# Fitting a nanobody to a Pontibacter cyclase

The site on this Pontibacter cyclase posed a mixed chemical problem. Methionine, proline and isoleucine offered nonpolar surface, but they lay among glutamates, a lysine and an arginine. A binder had to cover the greasy parts while leaving the charged groups either paired or in water.

Target sequence, possibly one domain of the protein: MGYLLIRHEVNDFDHWKTAYNEHKGAREKAGLRDLYLLQNKYNHNEVVILFETENDHRAQDFIESEDLKKAMERAGVVGMPEIRMLEGESAHV

Starting nanobody: QVQLQESGGGLVQPGGSLRLSCAASGFTFRKKFDYWVRQAPEKGLEWVSTILGGSSITYYADSVKGRFTVSRDNAKNTLYLQMNSLKPEDAAQYYCAKADDLTYPPSEEYRGQGTQVTVSS

Predicted complex (target, then binder):
Amino acid sequence: MGYLLIRHEVNDFDHWKTAYNEHKGAREKAGLRDLYLLQNKYNHNEVVILFETENDHRAQDFIESEDLKKAMERAGVVGMPEIRMLEGESAHV
Amino acid sequence: QVQLQESGGGLVQPGGSLRLSCAASGFTFRKKFDYWVRQAPEKGLEWVSTILGGSSITYYADSVKGRFTVSRDNAKNTLYLQMNSLKPEDAAQYYCAKADDLTYPPSEEYRGQGTQVTVSS
């Protein structure tokens, strides 16, 4: 099972959340399913998102896309996002 | 086995320019992100710039944005950092690195021996 973790700082969470919601179609095309949208308790402008991925190549293409770069800029993402492609298993193994 | 060789460092005056190169040899296409990082005396590694291996998407630290440009020549398997409008605070040992994650610090993998940049009036 594939996963994609994105962590980044944003200028304003409410603005970012609106842009995030508007970009859902692009995530769906890339085979990403939103699992968790999290904020740091002590800095609500630090956002962590975990996705399940259908396909590593489509997820990688999404990460490298100009569309994602532009969407992050529009959403007010600060600096380079942290992006990790992950694999895993249930902790209840 | 991947080997990285940085070059192009030297002494410049404030406001000057340098172009750093990072030549890779023995590299296979397993690492997707190229980084420049730097280390000043008594400091940890500081991320400078990243370029994504399959595209021209770039990221920069705020301290260098607008002054530094990262680029790649895939045919020569070489990474470049064009540094303009250099400041004393840019003085450091500069390293290139390759990693599989878009993160800072990058997942530990391959880093060269570095090239020294000195900025003095």

All structures and outcomes came from computational prediction, not measurement. Residues are numbered sequentially along each chain, without an antibody numbering scheme.

At the start, the binder's framework W47, CDR2 T50 and Y59, and CDR3 L102 gathered around target M80, in a loop. Binder L102 also made a backbone hydrogen bond with target strand residue I83, and binder D101 formed a salt bridge with target R84. CDR1 and CDR2 met the target's helical residues Q60, E64, E66 and K69. Each trial swapped binder residues in the parent, the best design so far.

## Trial 1: F33→S, S55→T, Y59→N

Together, F33→S, S55→T and Y59→N made a poorer predicted binder. Y59 had rested against target K69, M80 and P81, while F33 and S55 only grazed the target. The variant could not be placed reliably. Losing the broad tyrosine ring was a plausible cause, though not an isolated one.

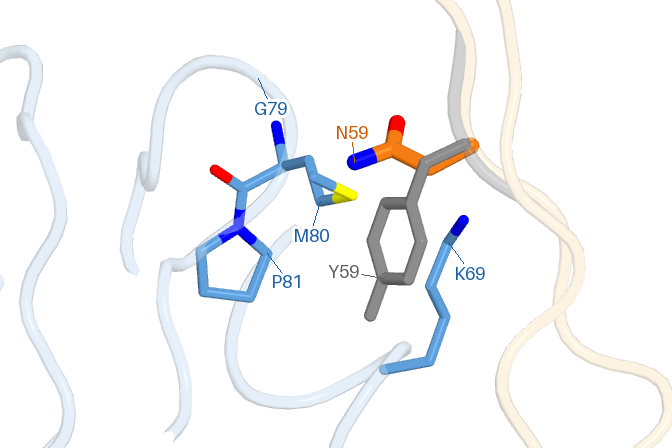
Y59→N laid onto the parent's pose near target K69, M80 and P81, with the old side chain gray, the new one orange and target residues blue. In every panel, a dashed line is a polar contact in that particular model; the text follows the consensus of the predictions, so the two can differ.

## Trial 2: L52→N

L52→N also gave a poorer predicted binder. This CDR2 leucine had lain against target E64, and with asparagine no dependable pose emerged. Glutamate has a nonpolar stem beneath its charge, which leucine may have suited better than a polar amide.

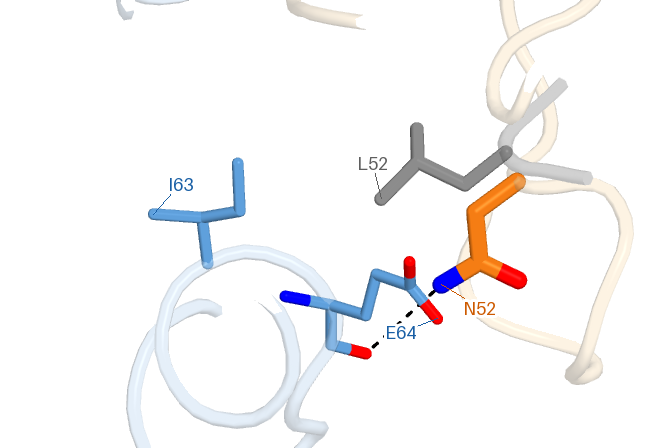
L52→N beside target I63 and E64.

## Trial 3: K32→Y

With K32→Y, the predicted binder was poorer. The CDR1 lysine had leaned on target Q60, whereas the variant's placement was uncertain. A rigid ring perhaps fitted less easily than a slender, flexible chain.

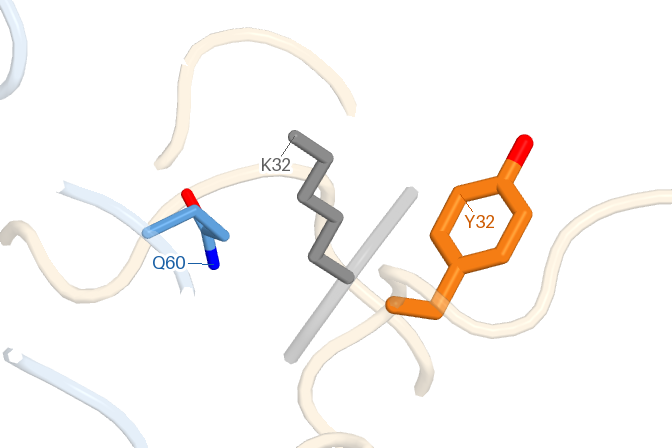
K32→Y beside target Q60.

## Trial 4: G54→D

G54→D left predicted binding about the same and was not kept. The CDR2 glycine had brushed target E64, and aspartate found no lasting partner.

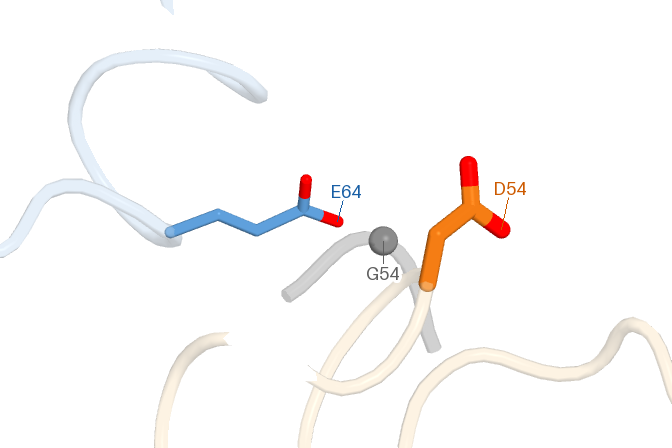
G54→D near target E64.

## Trial 5: Y104→L

Y104→L produced a better predicted binder, which became the parent. The CDR3 tyrosine had only skimmed target M80 and E82, but leucine settled against M80. The smaller, branched hydrocarbon probably matched methionine's nonpolar side chain more closely, so less bulk gave more contact.

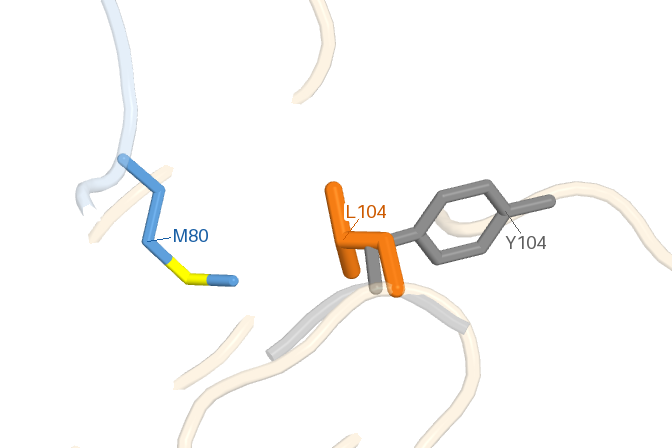
Y104→L beside target M80.

## Trial 6: G54→N, T103→F

Pairing G54→N with T103→F yielded a poorer predicted binder. In the new parent, the G54 backbone hydrogen-bonded to target E64, which N54 hardly reached. In CDR3, F103 kept threonine's contact with target R84 and added E82. That extra contact may not have repaid the lost bond, although either swap could have been responsible.

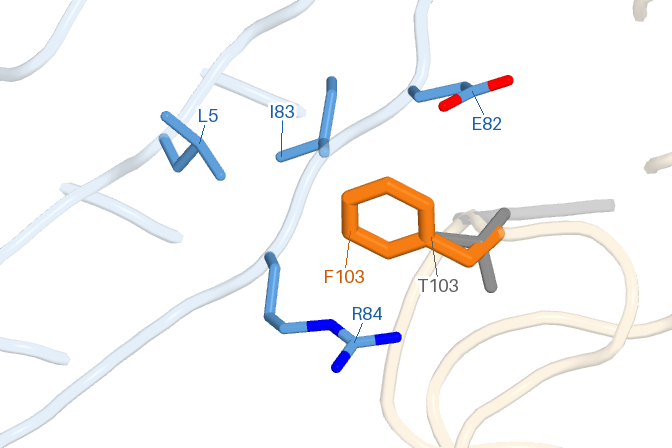
T103→F near target E82, I83 and R84.

## Trial 7: I57→H, Y59→F

A much poorer predicted binder came from I57→H with Y59→F. In CDR2, I57 had covered target S65, E66 and K69, and Y59 had covered M80 and P81. Histidine brought polarity and phenylalanine removed a hydroxyl, but no trustworthy pose showed what either did.

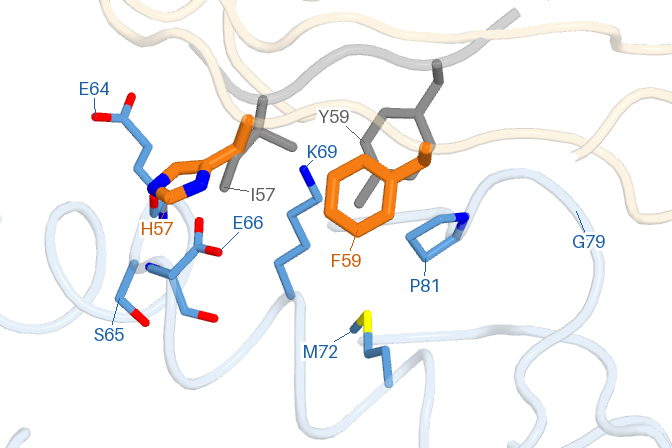
I57→H and Y59→F near target S65, E66, K69 and P81.

## Trial 8: Y59→R

Y59→R alone made a far poorer predicted binder. Tyrosine's contacts with target M80 and P81 gave way to an unresolved arrangement. Arginine likely replaced the ring's surface badly, and it may have brought positive charge too near target K69.

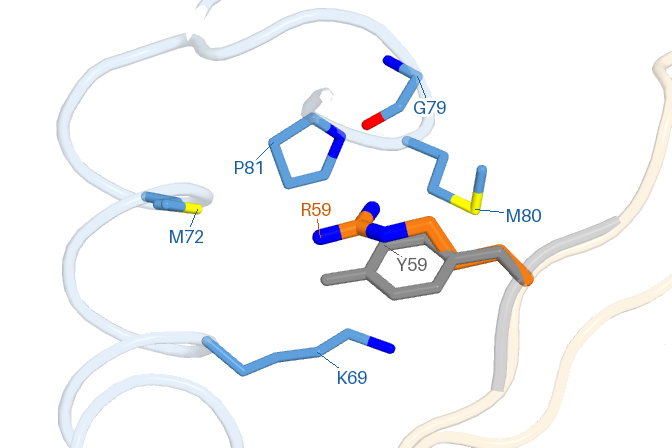
Y59→R laid onto the parent's pose near target K69, M72, M80 and P81.

## Trial 9: F33→Y, G53→P, I57→V

Combining F33→Y, G53→P and I57→V gave a better predicted binder, and all three were carried forward. In CDR1, F33 had grazed target Q60 and I63, whereas Y33 hydrogen-bonded to Q60. In CDR2, P53 met target E64 where glycine had made no stable contact, and proline may also have stiffened the loop. V57 kept target E66 and K69 but gave up S65.

Elsewhere, binder Y35 gained contact with target M80 and binder Y59 with K69, while binder K32 stopped packing against Q60. No single swap could be credited.

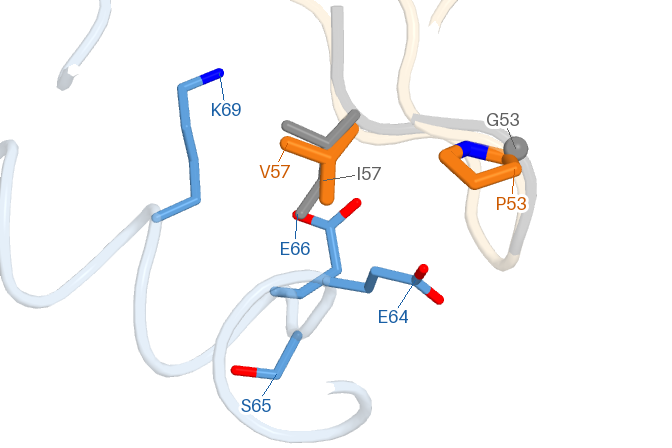
I57→V and G53→P near target E64, S65, E66 and K69.

## Trial 10: K32→H, Y35→V, T103→N

The design with K32→H, Y35→V and T103→N was a much poorer predicted binder. In the parent, K32 hydrogen-bonded to target Q60, CDR1 Y35 lay against M80, and T103 against R84. Three separate contacts were put at risk, and the variant had no convincing placement.

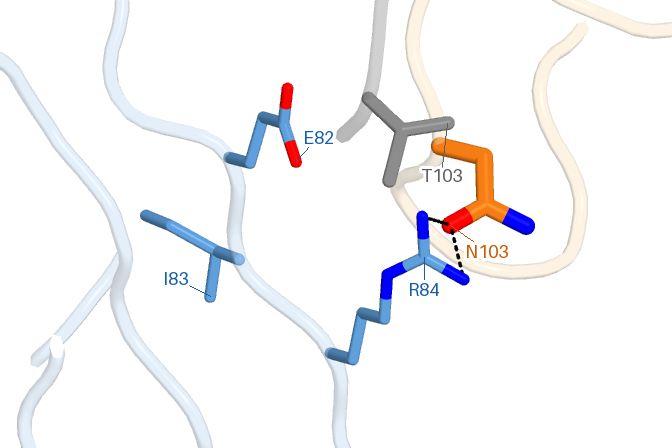
T103→N near target E82, I83 and R84.

## Trial 11: T50→M

T50→M was enough to make a far poorer predicted binder. Threonine had sat against target M80, and the variant could not be positioned with confidence. With several binder side chains already around M80, there was probably no room for a longer one, however hydrophobic.

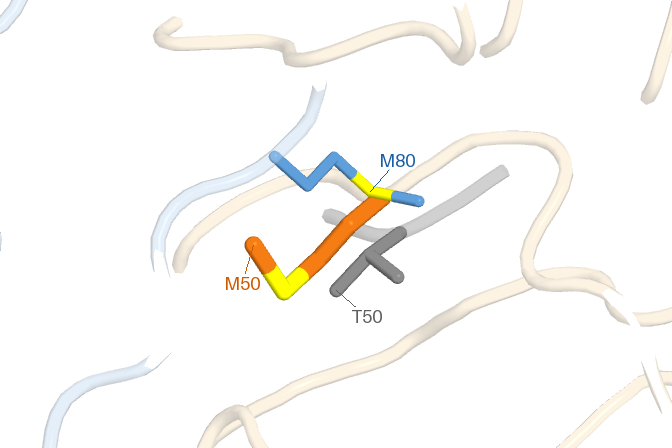
T50→M beside target M80.

## Trial 12: S56→Y

Predicted binding was essentially unchanged by S56→Y, so the parent stayed. The CDR2 serine had lightly touched target E66, and the larger tyrosine made no consistent contact.

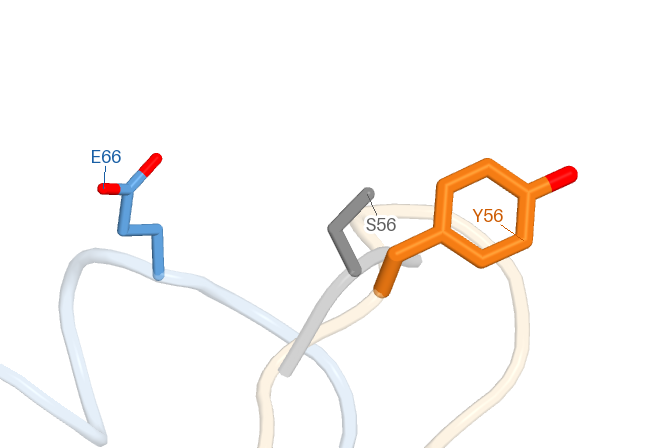
S56→Y near target E66.

## Trial 13: S55→G

S55→G gave a comparable predicted binder and did not replace the parent. It removed a CDR2 hydrogen bond to the backbone of target E64. That bond was apparently worth little, perhaps because water could serve instead.

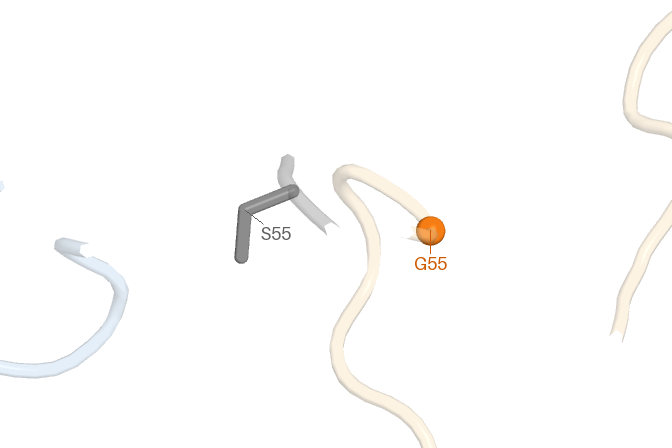
S55→G with the parent laid onto the new pose and no target residue close enough to draw.

## Trial 14: S55→R

S55→R likewise made little difference to predicted binding and was set aside. The same bond to target E64 disappeared and arginine found no steady partner, although binder S56 came to rest against target E66.

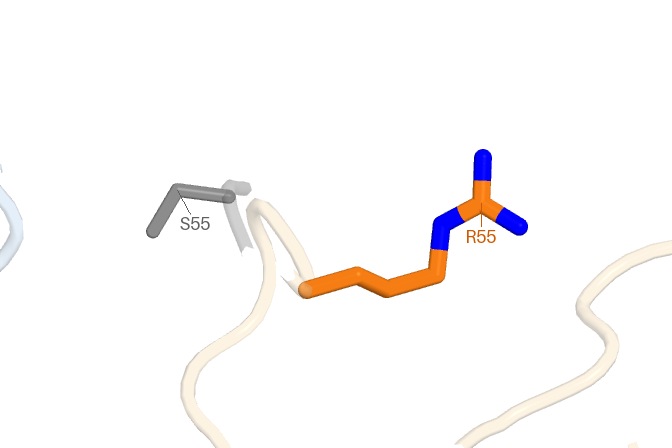
S55→R with the parent laid onto the new pose and no target residue within drawing range.

## Trial 15: K32→Y, L52→F, E109→L

K32→Y, L52→F and E109→L added up to a much poorer predicted binder. K32 had hydrogen-bonded to target Q60 and L52 had lain against E64, while CDR3 E109 had no regular contact. No reliable pose remained. K32→Y had already hurt alone, and a second ring may have added crowding.

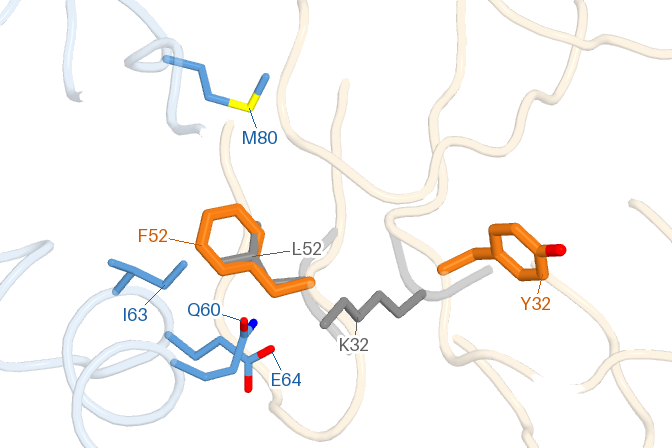
L52→F and K32→Y near target Q60, I63, E64 and M80.

## Trial 16: P105→D

P105→D made a better predicted binder and was kept. Neither residue at this CDR3 position held a contact with the target. Elsewhere, binder Y33 gained packing and a hydrogen bond with target E64, binder W47 reached G79, and binder Y35 left M80. Removing proline's backbone constraint may have let the interface readjust.

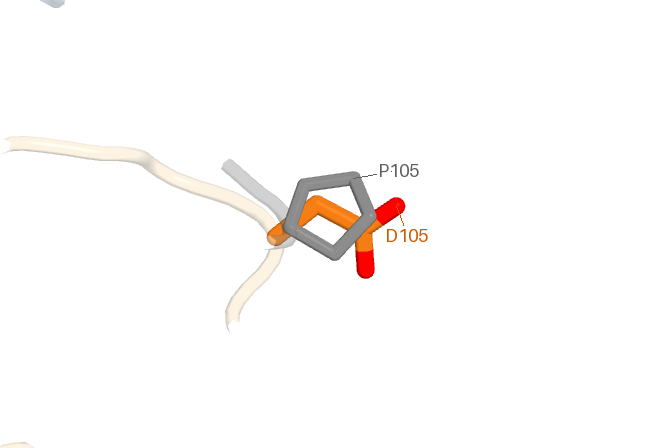
P105→D, with no target residue near enough to draw.

## Trial 17: S55→G, E109→L

S55→G with E109→L resulted in a better predicted binder, which became the parent. S55 had only brushed target E64, and neither G55 nor either residue at 109 engaged the target. However, binder E108 formed a salt bridge with target R84, and binder L52 reached I63. The recent contacts of Y33 with E64 and W47 with G79 were lost.

The earlier neutrality of S55→G hinted at an indirect effect of E109→L, but that comparison involved a different parent.

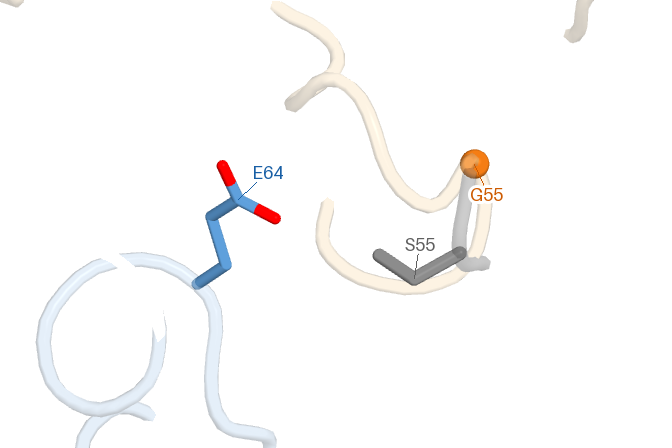
S55→G near target E64.

## Trial 18: G54→R

G54→R left the predicted binder about level with the parent and was not retained. Glycine had scarcely met target E64. Arginine formed salt bridges and hydrogen bonds with target D61 and E64, and lay against E64. These contacts did not explain the outcome, though the cost of desolvating and ordering an arginine might have offset them.

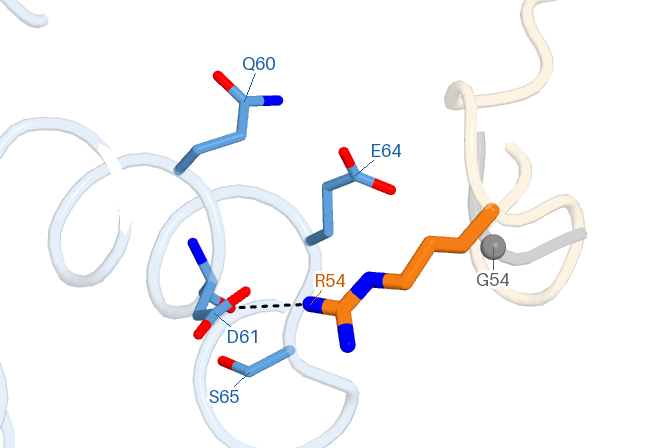
G54→R near target Q60, D61, E64 and S65.

## Trial 19: V57→L, Y59→I, L104→N

With V57→L, Y59→I and L104→N, the predicted binder was far poorer. V57 had contacted target E66 and K69, Y59 had spanned K69, M72, M80 and P81, and L104 had adjoined M80. The variant's pose was uncertain. Losing a ring and adding a polar amide plausibly disrupted the nonpolar cluster around M80.

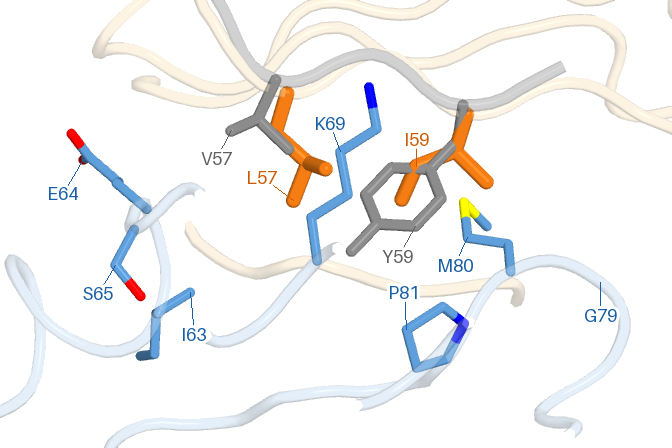
V57→L and Y59→I near target K69, M80 and P81.

## The final design

The best design came from trial 17 and was a far better predicted binder than the start, with a confidently modelled interface. It carried F33→Y, G53→P, S55→G, I57→V, Y104→L, P105→D and E109→L.

Final sequence: QVQLQESGGGLVQPGGSLRLSCAASGFTFRKKYDYWVRQAPEKGLEWVSTILPGGSVTYYADSVKGRFTVSRDNAKNTLYLQMNSLKPEDAAQYYCAKADDLTLDPSELYRGQGTQVTVSS

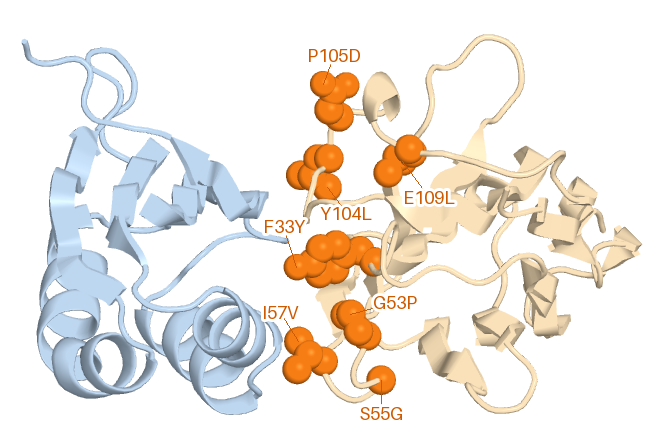
The final complex, with the target pale blue, the binder pale orange and side chains that differ from the start as orange spheres.

## What this target wants from a binder

The predictions favored a close, largely nonpolar fit around target M80, built from binder W47, T50, Y59, L102 and L104. Single swaps supported compact threonine at 50, tyrosine at 59 and leucine at 104.

Along the target's helices, the favored design offered binder K32 and a hydrogen-bonding Y33 to Q60, with nonpolar L52, P53 and V57 against the stretch from I63 to K69. At the target's strand, it kept binder L102's backbone bond to I83 and paired acidic D101 and E108 with R84, though those three binder positions were never varied.

The predictions argued against a long side chain at binder position 50, a polar amide at 52, a ring at 32, and replacing Y59. Single swaps at 54 to 56 gained nothing, even with new salt bridges, whereas a CDR3 swap outside the contact surface, P105→D, improved predicted binding.